A nanobody against a Clostridium DUF2577 domain-containing protein

The target is a DUF2577 domain-containing protein from Clostridium, or possibly one domain of it: MSKLNELIKREALSAVANSKPVNVLYGEVIQINPLIIRINQQKDYSEEFLVLTRNVTDYDVYIKKDNGEKEKHTIYNSLEKGEIVILLRVQGGQEFIVWDRRG

The starting binder is a 116-residue nanobody (VHH): QVQLVESGGGLVQPGGRLRLSCAASGFTFSEAVMQWYRQSPGTERELVAAISWDGSITDYGDSVKGRFTISRDNAKTTVYLEMNSLKPEDTATYYCSADVFPFDYWGRGTQVTVSS

Predicted complex (target, then binder):
């Protein structure tokens, strides 16, 4: 009886997983250069499987001054080892968006 | 009954070549991201290579990039790791892993030893 209930639960989870939905997950940055993020303390994903947002990268902004001139400023948001990030597993299941760090 | 069976490990001299295979069964192989990991005694397990379910995305650990090639044959439900220019630091147990979210599957590993 308990084994049947566990089988039913497993098959239901498998059916949902086969639809390859978007999931929200947490990961830990275990390495930079190259970037590796560990999910659930078990699985590692590296740069080709990761899509970074501006929230976790360095980027330039141009700020217009009162005299009309634009001045370049760099926002330093790159990830560091040990940080916890919010991941979106892309529909279809092969890539993760690294959305932001967990505050 | 999920099975991941690694083969092709062994003892090889520096500069040598090996080809690892991982035969998979018991899950839908064409929906899995397949990975190779390795671990030496006293070290943390490290990602060696990964390949997306259709082969369109591959990536490698820095220490093996350019020397190792991951590939898959979905018709044979098998993933491969071609290892060239082997070095003593490549000595480790190599594990095949399948990621079919939310399920993770792991093989028992095959030993690769590189020494003169």
């Amino acid at each position: 009886m308990s084994k049947l209930n566990e089988l039913i639960k497993r098959e239901a989870l498998s059916a949902v997983a086969n639809s390859k939905p978007v999931n929200v997950l947490y990961g830990e940055v275990i390495q930079i250069n190259p970037l590796i993020i560990r999910i659930n303390q078990q699985k590692d994903y590296s740069e080709e499987f990761l899509v970074l947002t501006r929230n976790v990268t360095d980027y330039d902004v141009y700020i217009k001054k009162d005299n009309g001139e634009k001045e370049k400023h760099t926002i330093y948001n790159s990830l560091e080892k040990g940080e916890i990030v919010i991941l979106l597993r892309v529909q279809g299941g092969q890539e993760f968006i690294v959305w932001d760090r967990r505050g | 009954q999920v099975q991941l069976v690694e083969s092709g490990g062994g003892l090889v001299q520096p500069g040598g070549r090996l080809r690892l295979s991982c035969a998979a069964s018991g899950f839908t192989f064409s929906e899995a991201v397949m990975q190779w990991y390795r671990q030496s005694p006293g070290t943390e397990r490290e990602l060696v290579a990964a390949i997306s379910w259709d082969g369109s995305i591959t990536d490698y650990g820095d220490s093996v990039k350019g020397r190792f090639t991951i590939s898959r044959d979905n018709a044979k439900t098998t993933v491969y790791l071609e290892m060239n220019s082997l070095k003593p630091e490549d000595t480790a147990t190599y594990y095949c892993s399948a990621d079919v979210f939310p399920f993770d599957y792991w093989g028992r590993g095959t030993q690769v030893t590189v020494s003169s």

Numbering is sequential along each chain, with no antibody scheme applied. Nothing here has been measured: both the structures and the effects on binding are computer predictions.

The site centers on a strand and loop running from target Q42 to F49, which carry charged, polar and aromatic side chains. The nanobody meets this stretch with its framework and all three binding loops, the CDRs. CDR2 also reaches target Q94, while CDR3 lies against target N23 and R89. Each variant is built on the current lead, the best design so far, and compared with it.

The first variant changes V to I at position 33, Q to Y at 35 and S to E at 97. In the starting binder, V33 packs against target F49, Q35 hydrogen-bonds to the backbone of target D44, and S97 hydrogen-bonds to target K43. Upon these changes, the complex is predicted to form much less readily. No reliable pose emerges. All three side chains grow, so crowding is a possible cause.

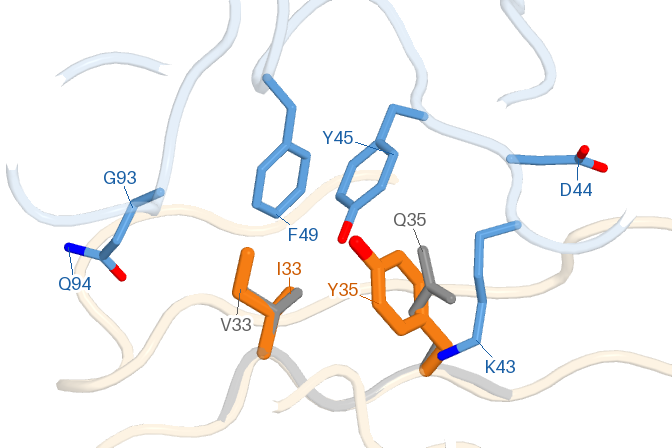
Positions 33 (V to I) and 35 (Q to Y) are overlaid on the earlier pose near target K43, D44 and F49, with old side chains gray, new ones orange and target residues blue. The close-ups each come from a single predicted structure, whose polar contacts are dashed; the text counts only contacts that most of the models share.

The next changes are I to Y at position 57, A to I at 98 and F to G at 103. Binder I57 rests on target E48, F49 and E95, the backbone of A98 bonds to target K43, and F103 touches target R10. When these are introduced, the modelled complex is far weaker. Its geometry is too uncertain to show which change is responsible.

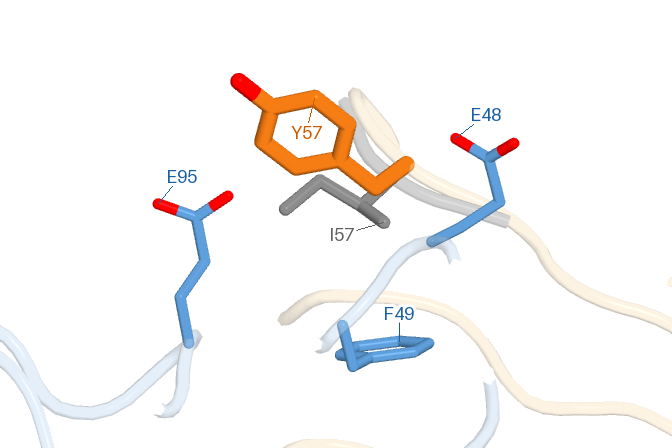
The I to Y change at position 57 is overlaid on the earlier pose beside target E48, F49 and E95.

Another variant carries D to N at position 59 and F to L at 101. Binder D59 hydrogen-bonds to target S46 and the backbone of E47 and E48, despite sitting near the negative charge of E48. Binder F101 packs against target N23, L25 and R89. Predicted affinity decreases relative to the current lead. N59 keeps the bond to target S46 but loses the backbone bonds, and L101 no longer reaches target L25. A carboxylate is a good acceptor for backbone NH groups, which may outweigh the nearby repulsion.

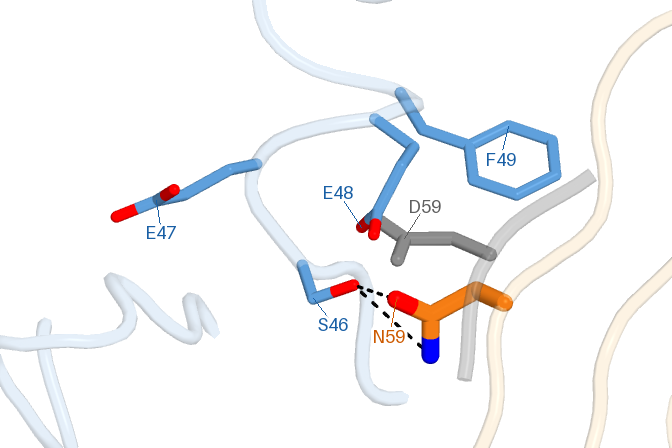
The D to N change at position 59 is shown with target S46, E47, E48 and F49.

Next come I to V at position 51, D to E at 99 and F to Y at 103. Binder I51 only grazes target F49, D99 hydrogen-bonds to target Y45, and F103 lies against target R10. Upon these changes, the complex is expected to form far less readily, and no dependable pose is found. Even a conservative change can misplace a hydrogen-bonding group, as the longer E99 might.

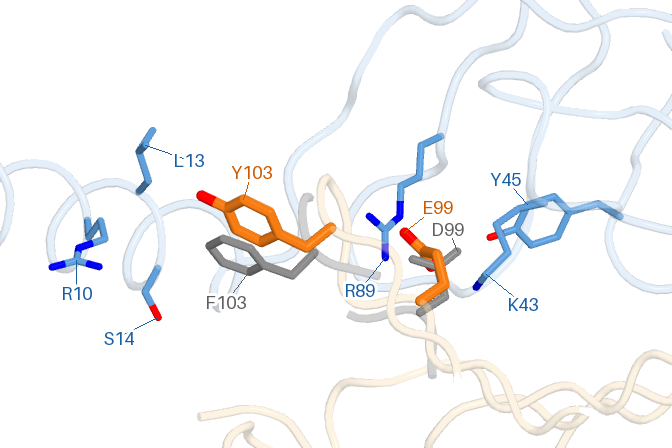
D to E at position 99 and F to Y at 103 appear with target R10, K43, Y45 and R89.

The change of I to V at position 51 is then combined with S to W at 52 and D to N at 104. Beside the marginal contact of I51, binder S52 touches target F49 and hydrogen-bonds to Q94, while binder D104 lies against target K43. When these are introduced, the predicted complex is much weaker, with no clear placement of the binder. Tryptophan may be too bulky for position 52, and N104 gives up a negative charge beside a lysine.

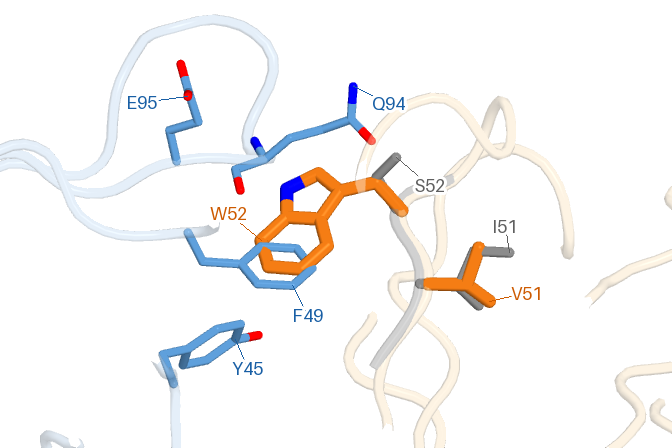
S to W at position 52 and I to V at 51 are overlaid on the earlier pose near target F49, Q94 and E95.

The same CDR2 pair, next to target F49 and Q94, now changes from I to S at position 51 and S to K at 52. Computed affinity falls below that of the current lead. S51 makes no lasting contact. K52 forms a salt bridge with target E95, but the hydrogen bond from position 52 to target Q94 disappears, and binder I57 loses its packing on target F49 and E95. The new charge pair seems not to repay the disturbance to the loop.

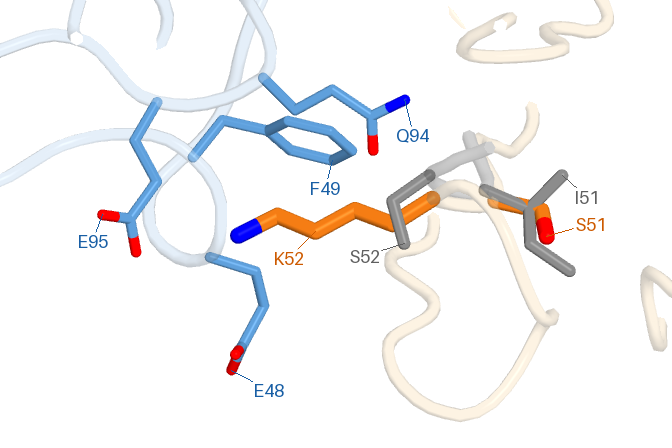
S to K at position 52 and I to S at 51 are shown with target E48, F49, Q94 and E95.

The following variant has T to S at position 58 and S to D at 97. Binder T58 just brushes target E48, and S97 bonds to target K43. Upon these changes, the complex is predicted to form less readily, and the pose is uncertain. An acid might seem a natural partner for the lysine, but neither variant with an acid at position 97 supports that idea.

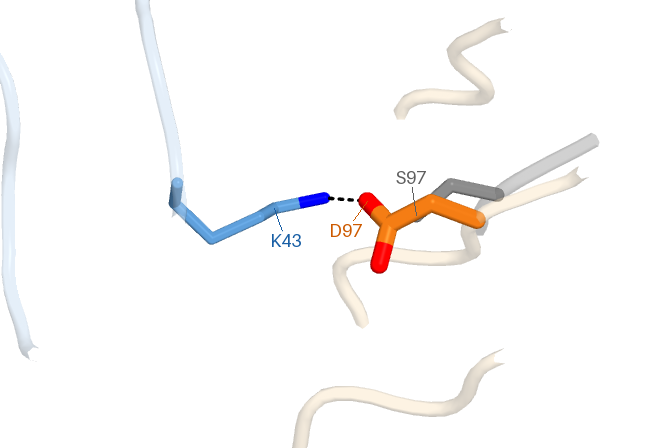
The S to D change at position 97 is shown beside target K43.

Now A changes to P at position 50, A to S at 98 and P to A at 102. Binder A50 packs on target F49, A98 bonds through its backbone to target K43, and P102 lightly touches target L13 and A17. When these are introduced, the modelled complex is weaker. No trustworthy contacts are available, although adding and removing prolines could alter the backbone at both CDR2 and CDR3.

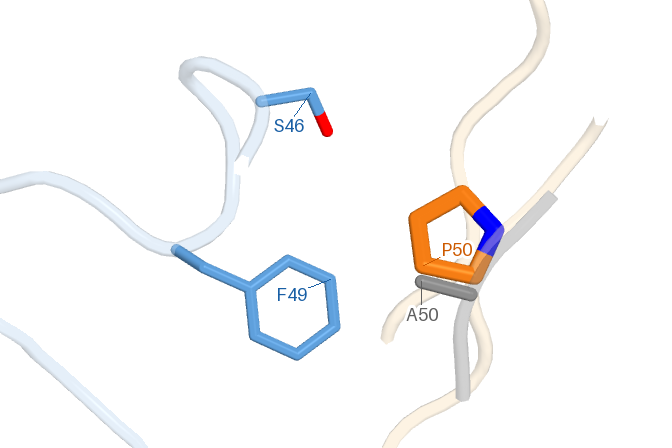
The A to P change at position 50 appears with target S46 and F49.

A further variant carries E to Y at position 31, Q to R at 35 and F to Y at 101. Binder E31 touches target K20, Q35 bonds to the backbone of target D44, and F101 rests on target N23, L25 and R89. Predicted affinity drops sharply, and the binder finds no convincing pose. R35 could bring both bulk and an unwelcome positive charge near target K43.

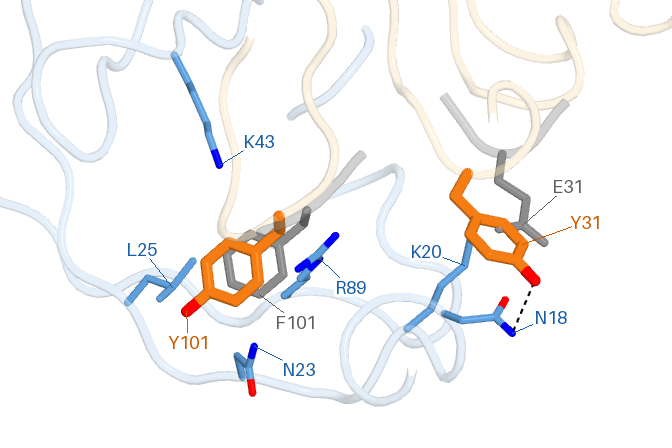
F to Y at position 101 and E to Y at 31 are shown with target K20, N23, L25, K43 and R89.

The next changes are V to L at position 33, S to N at 52 and W to G at 53. Binder V33 packs on target F49, while S52 and W53 both pack against and hydrogen-bond to target Q94. Upon these changes, the complex is predicted to form more readily, and this variant becomes the current lead. L33 spans target Y45, F49 and Q94. N52 still touches target Q94, and G53 keeps the backbone bond to it. Elsewhere, binder E31 gains a backbone bond to target Q94, and binder Q35 gains a bond to target K43. Leucine's reach and the removal of a large ring may let the loops settle more closely, but no single change can be credited.

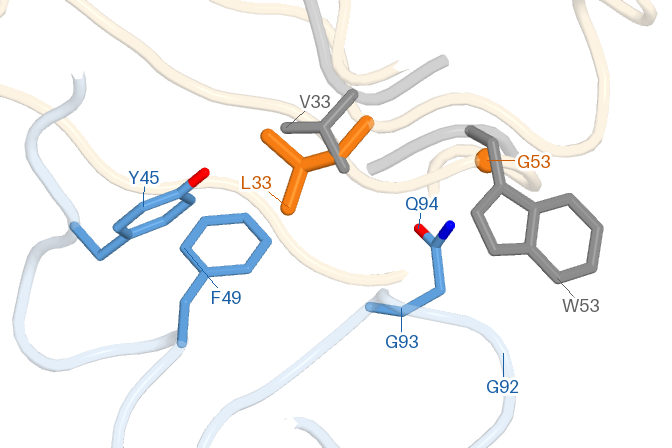
V to L at position 33 and W to G at 53 are shown with target Y45, F49, G92, G93 and Q94.

On this lead, G changes to P at position 53 and F to Y at 101. Binder G53 bonds through its backbone to target Q94, and F101 now lies on target A17, N23 and R89. When these are introduced, the computed complex is weaker. Y101 gains a hydrogen bond to target N23, but P53 merely packs on target Q94, and binder D99 loses a salt bridge to target K43. Proline has no backbone NH and restricts the loop, either of which could explain the missing bond to Q94.

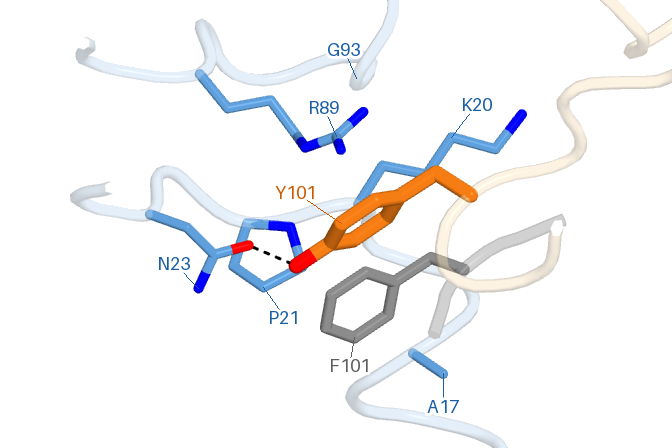
The F to Y change at position 101 appears with target A17, K20, P21, N23 and R89.

Another variant pairs F to S at position 103 with D to N at 104. In the current lead, binder F103 has no persistent target contact, and D104 lies against target K43. Predicted affinity decreases. S103 also stays clear of the target, and N104 still touches K43, but the salt bridge from binder D99 to that lysine is lost. Removing negative charge here probably makes the lysine's surroundings less favorable.

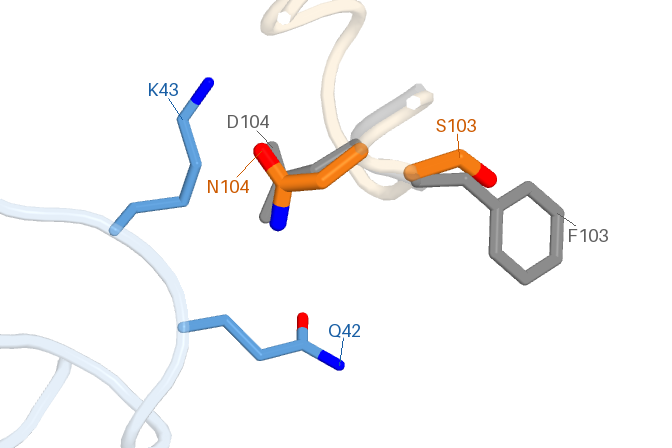
D to N at position 104 and F to S at 103 are shown near target Q42 and K43.

Next are A to L at position 98 and D to S at 104. Binder A98 only skims target K43, while D104 packs against it. Upon these changes, the complex is expected to form less readily. The backbone of L98 bonds to target K43 and S104 bonds to target Q42, while binder I57 and F101 lose some packing. The added hydrogen bonds may not make up for the missing acid.

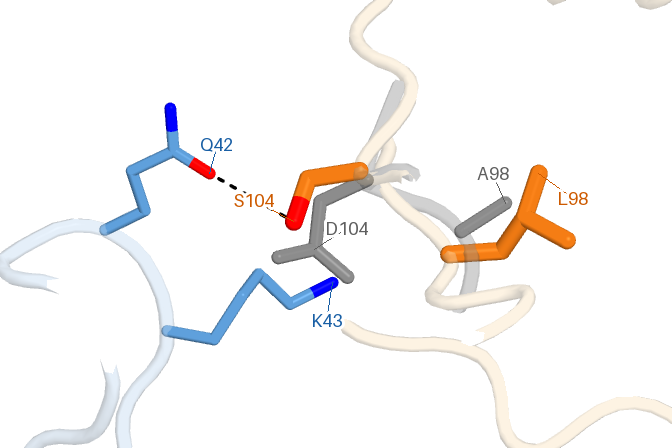
D to S at position 104 and A to L at 98 are shown near target Q42 and K43.

The change of F to S at position 103 is now paired with A to S at 32. Binder A32 makes only glancing contact with target Q94, and F103 has no steady partner. When these are introduced, the predicted complex is tighter, and this variant becomes the current lead. The hydroxyl of S32 offers a polar partner where alanine has none, and the residue now hydrogen-bonds to target K20. Binder Y37 packs on target K43, and D104 forms a salt bridge with it. S103 still makes no lasting contact, so any contribution is likely indirect. Its appearance in both a weaker and a tighter prediction suggests that the accompanying change matters.

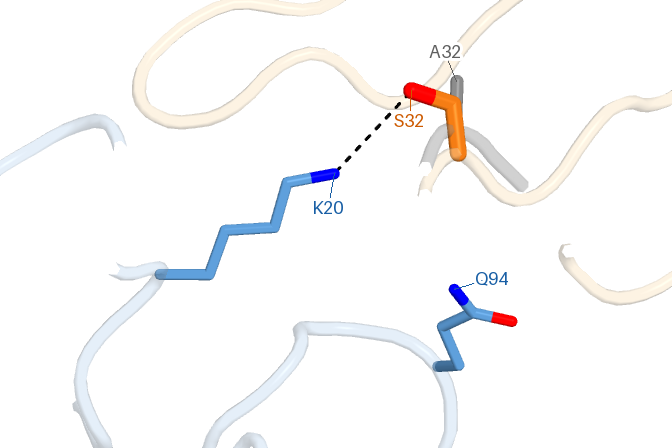
The A to S change at position 32 is shown with target K20 and Q94.

The following variant carries T to N at position 58, S to W at 97 and A to W at 98. Binder T58 grazes target E48 and F49, S97 hydrogen-bonds to target K43, and A98 brushes the same lysine. Computed affinity falls far below that of the current lead. N58 remains peripheral, W97 loses the hydrogen bond, and W98 has no stable contact. Binder Y37 also leaves target K43. As with the acids tried at position 97, a larger side chain seems unable to do serine's job.

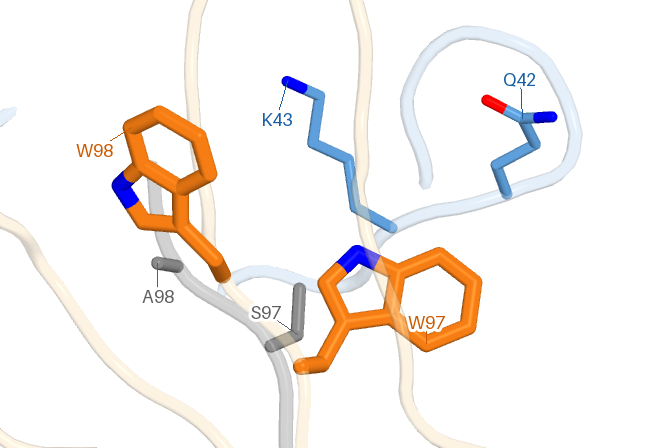
S to W at position 97 and A to W at 98 appear beside target Q42 and K43.

Then come E to Y at position 31, I to L at 51 and I to R at 57. The backbone of binder E31 bonds to target K20 and Q94, I51 grazes target F49, and I57 packs on target E48 and F49. Upon these changes, the complex is predicted to form much less readily. Y31 loses the bond to target K20, and L51 stays marginal. R57 forms a salt bridge with target E95 but leaves E48, and binder D59 loses its bond to the backbone of target E47. As with K52, reaching E95 may come at the expense of more useful contacts.

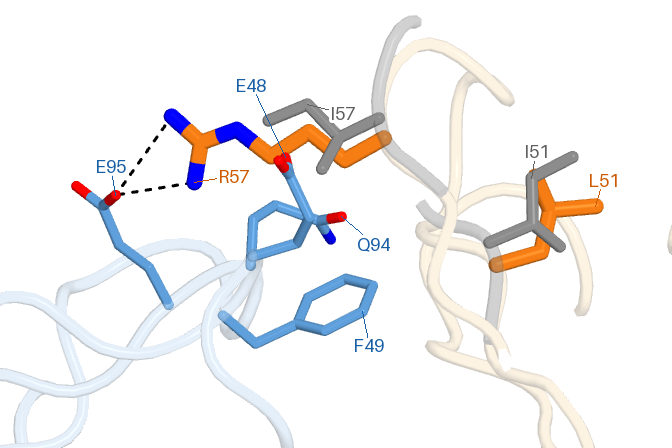
I to R at position 57 and I to L at 51 are shown with target E48, F49, Q94 and E95.

Another variant changes F to W at position 101 and D to V at 104. Binder F101 packs on target A17, K20, P21 and R89, and D104 forms its salt bridge with target K43. When these are introduced, the modelled complex is weaker. W101 touches only target N23 and R89, while V104 packs on target K43 but cannot pair with its charge. Poorer ring fit and the lost salt bridge could both contribute.

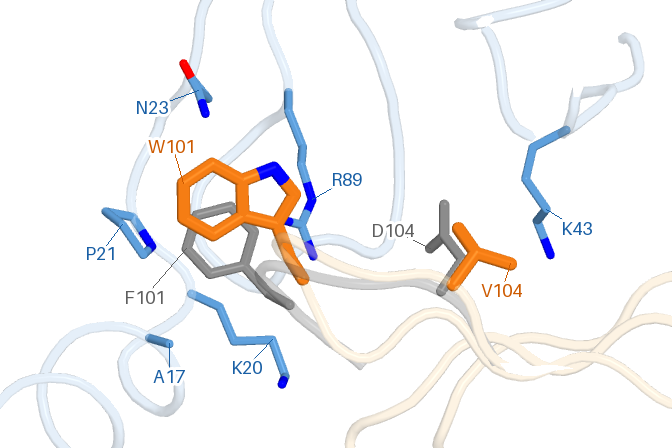
F to W at position 101 and D to V at 104 appear with target A17, K20, P21, N23, K43 and R89.

The best design therefore carries A to S at position 32, V to L at 33, S to N at 52, W to G at 53 and F to S at 103. It is predicted to bind far better than the starting nanobody, with moderate confidence in the modelled interface.

Its sequence is: QVQLVESGGGLVQPGGRLRLSCAASGFTFSESLMQWYRQSPGTERELVAAINGDGSITDYGDSVKGRFTISRDNAKTTVYLEMNSLKPEDTATYYCSADVFPSDYWGRGTQVTVSS

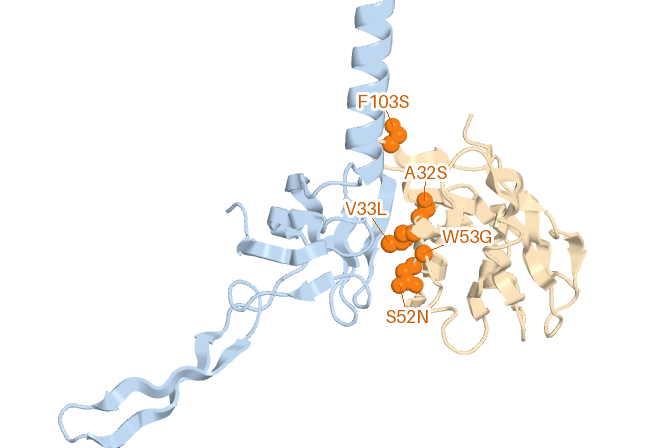
The whole final complex is shown with the target pale blue, the binder pale orange and side chains that differ from the start as orange spheres.

The predictions favor a binder that surrounds target K43 with acids at positions 99 and 104, a small hydroxyl at 97, an amide at 35, and aromatic packing from Y37 and W106. They also favor hydrogen bonds to the target backbone from Q42 to E48, supplied by binder Q35, Y37, R45 and D59. Target F49 suits aliphatic side chains, here binder L33, A50 and I57. Near target K20 and Q94, the preferred design has serine at position 32, asparagine at 52 and glycine at 53. Phenylalanine at 101 covers target A17, K20, P21 and R89, whereas position 103 needs no ring.

The predictions disfavor removing the acid at position 59 or 104, enlarging position 35, 97 or 98, placing proline at 50 or 53, and adding long basic side chains to CDR2 that reach for target E95. Because every variant combines changes, these preferences are inferences from patterns rather than separate effects of single residues.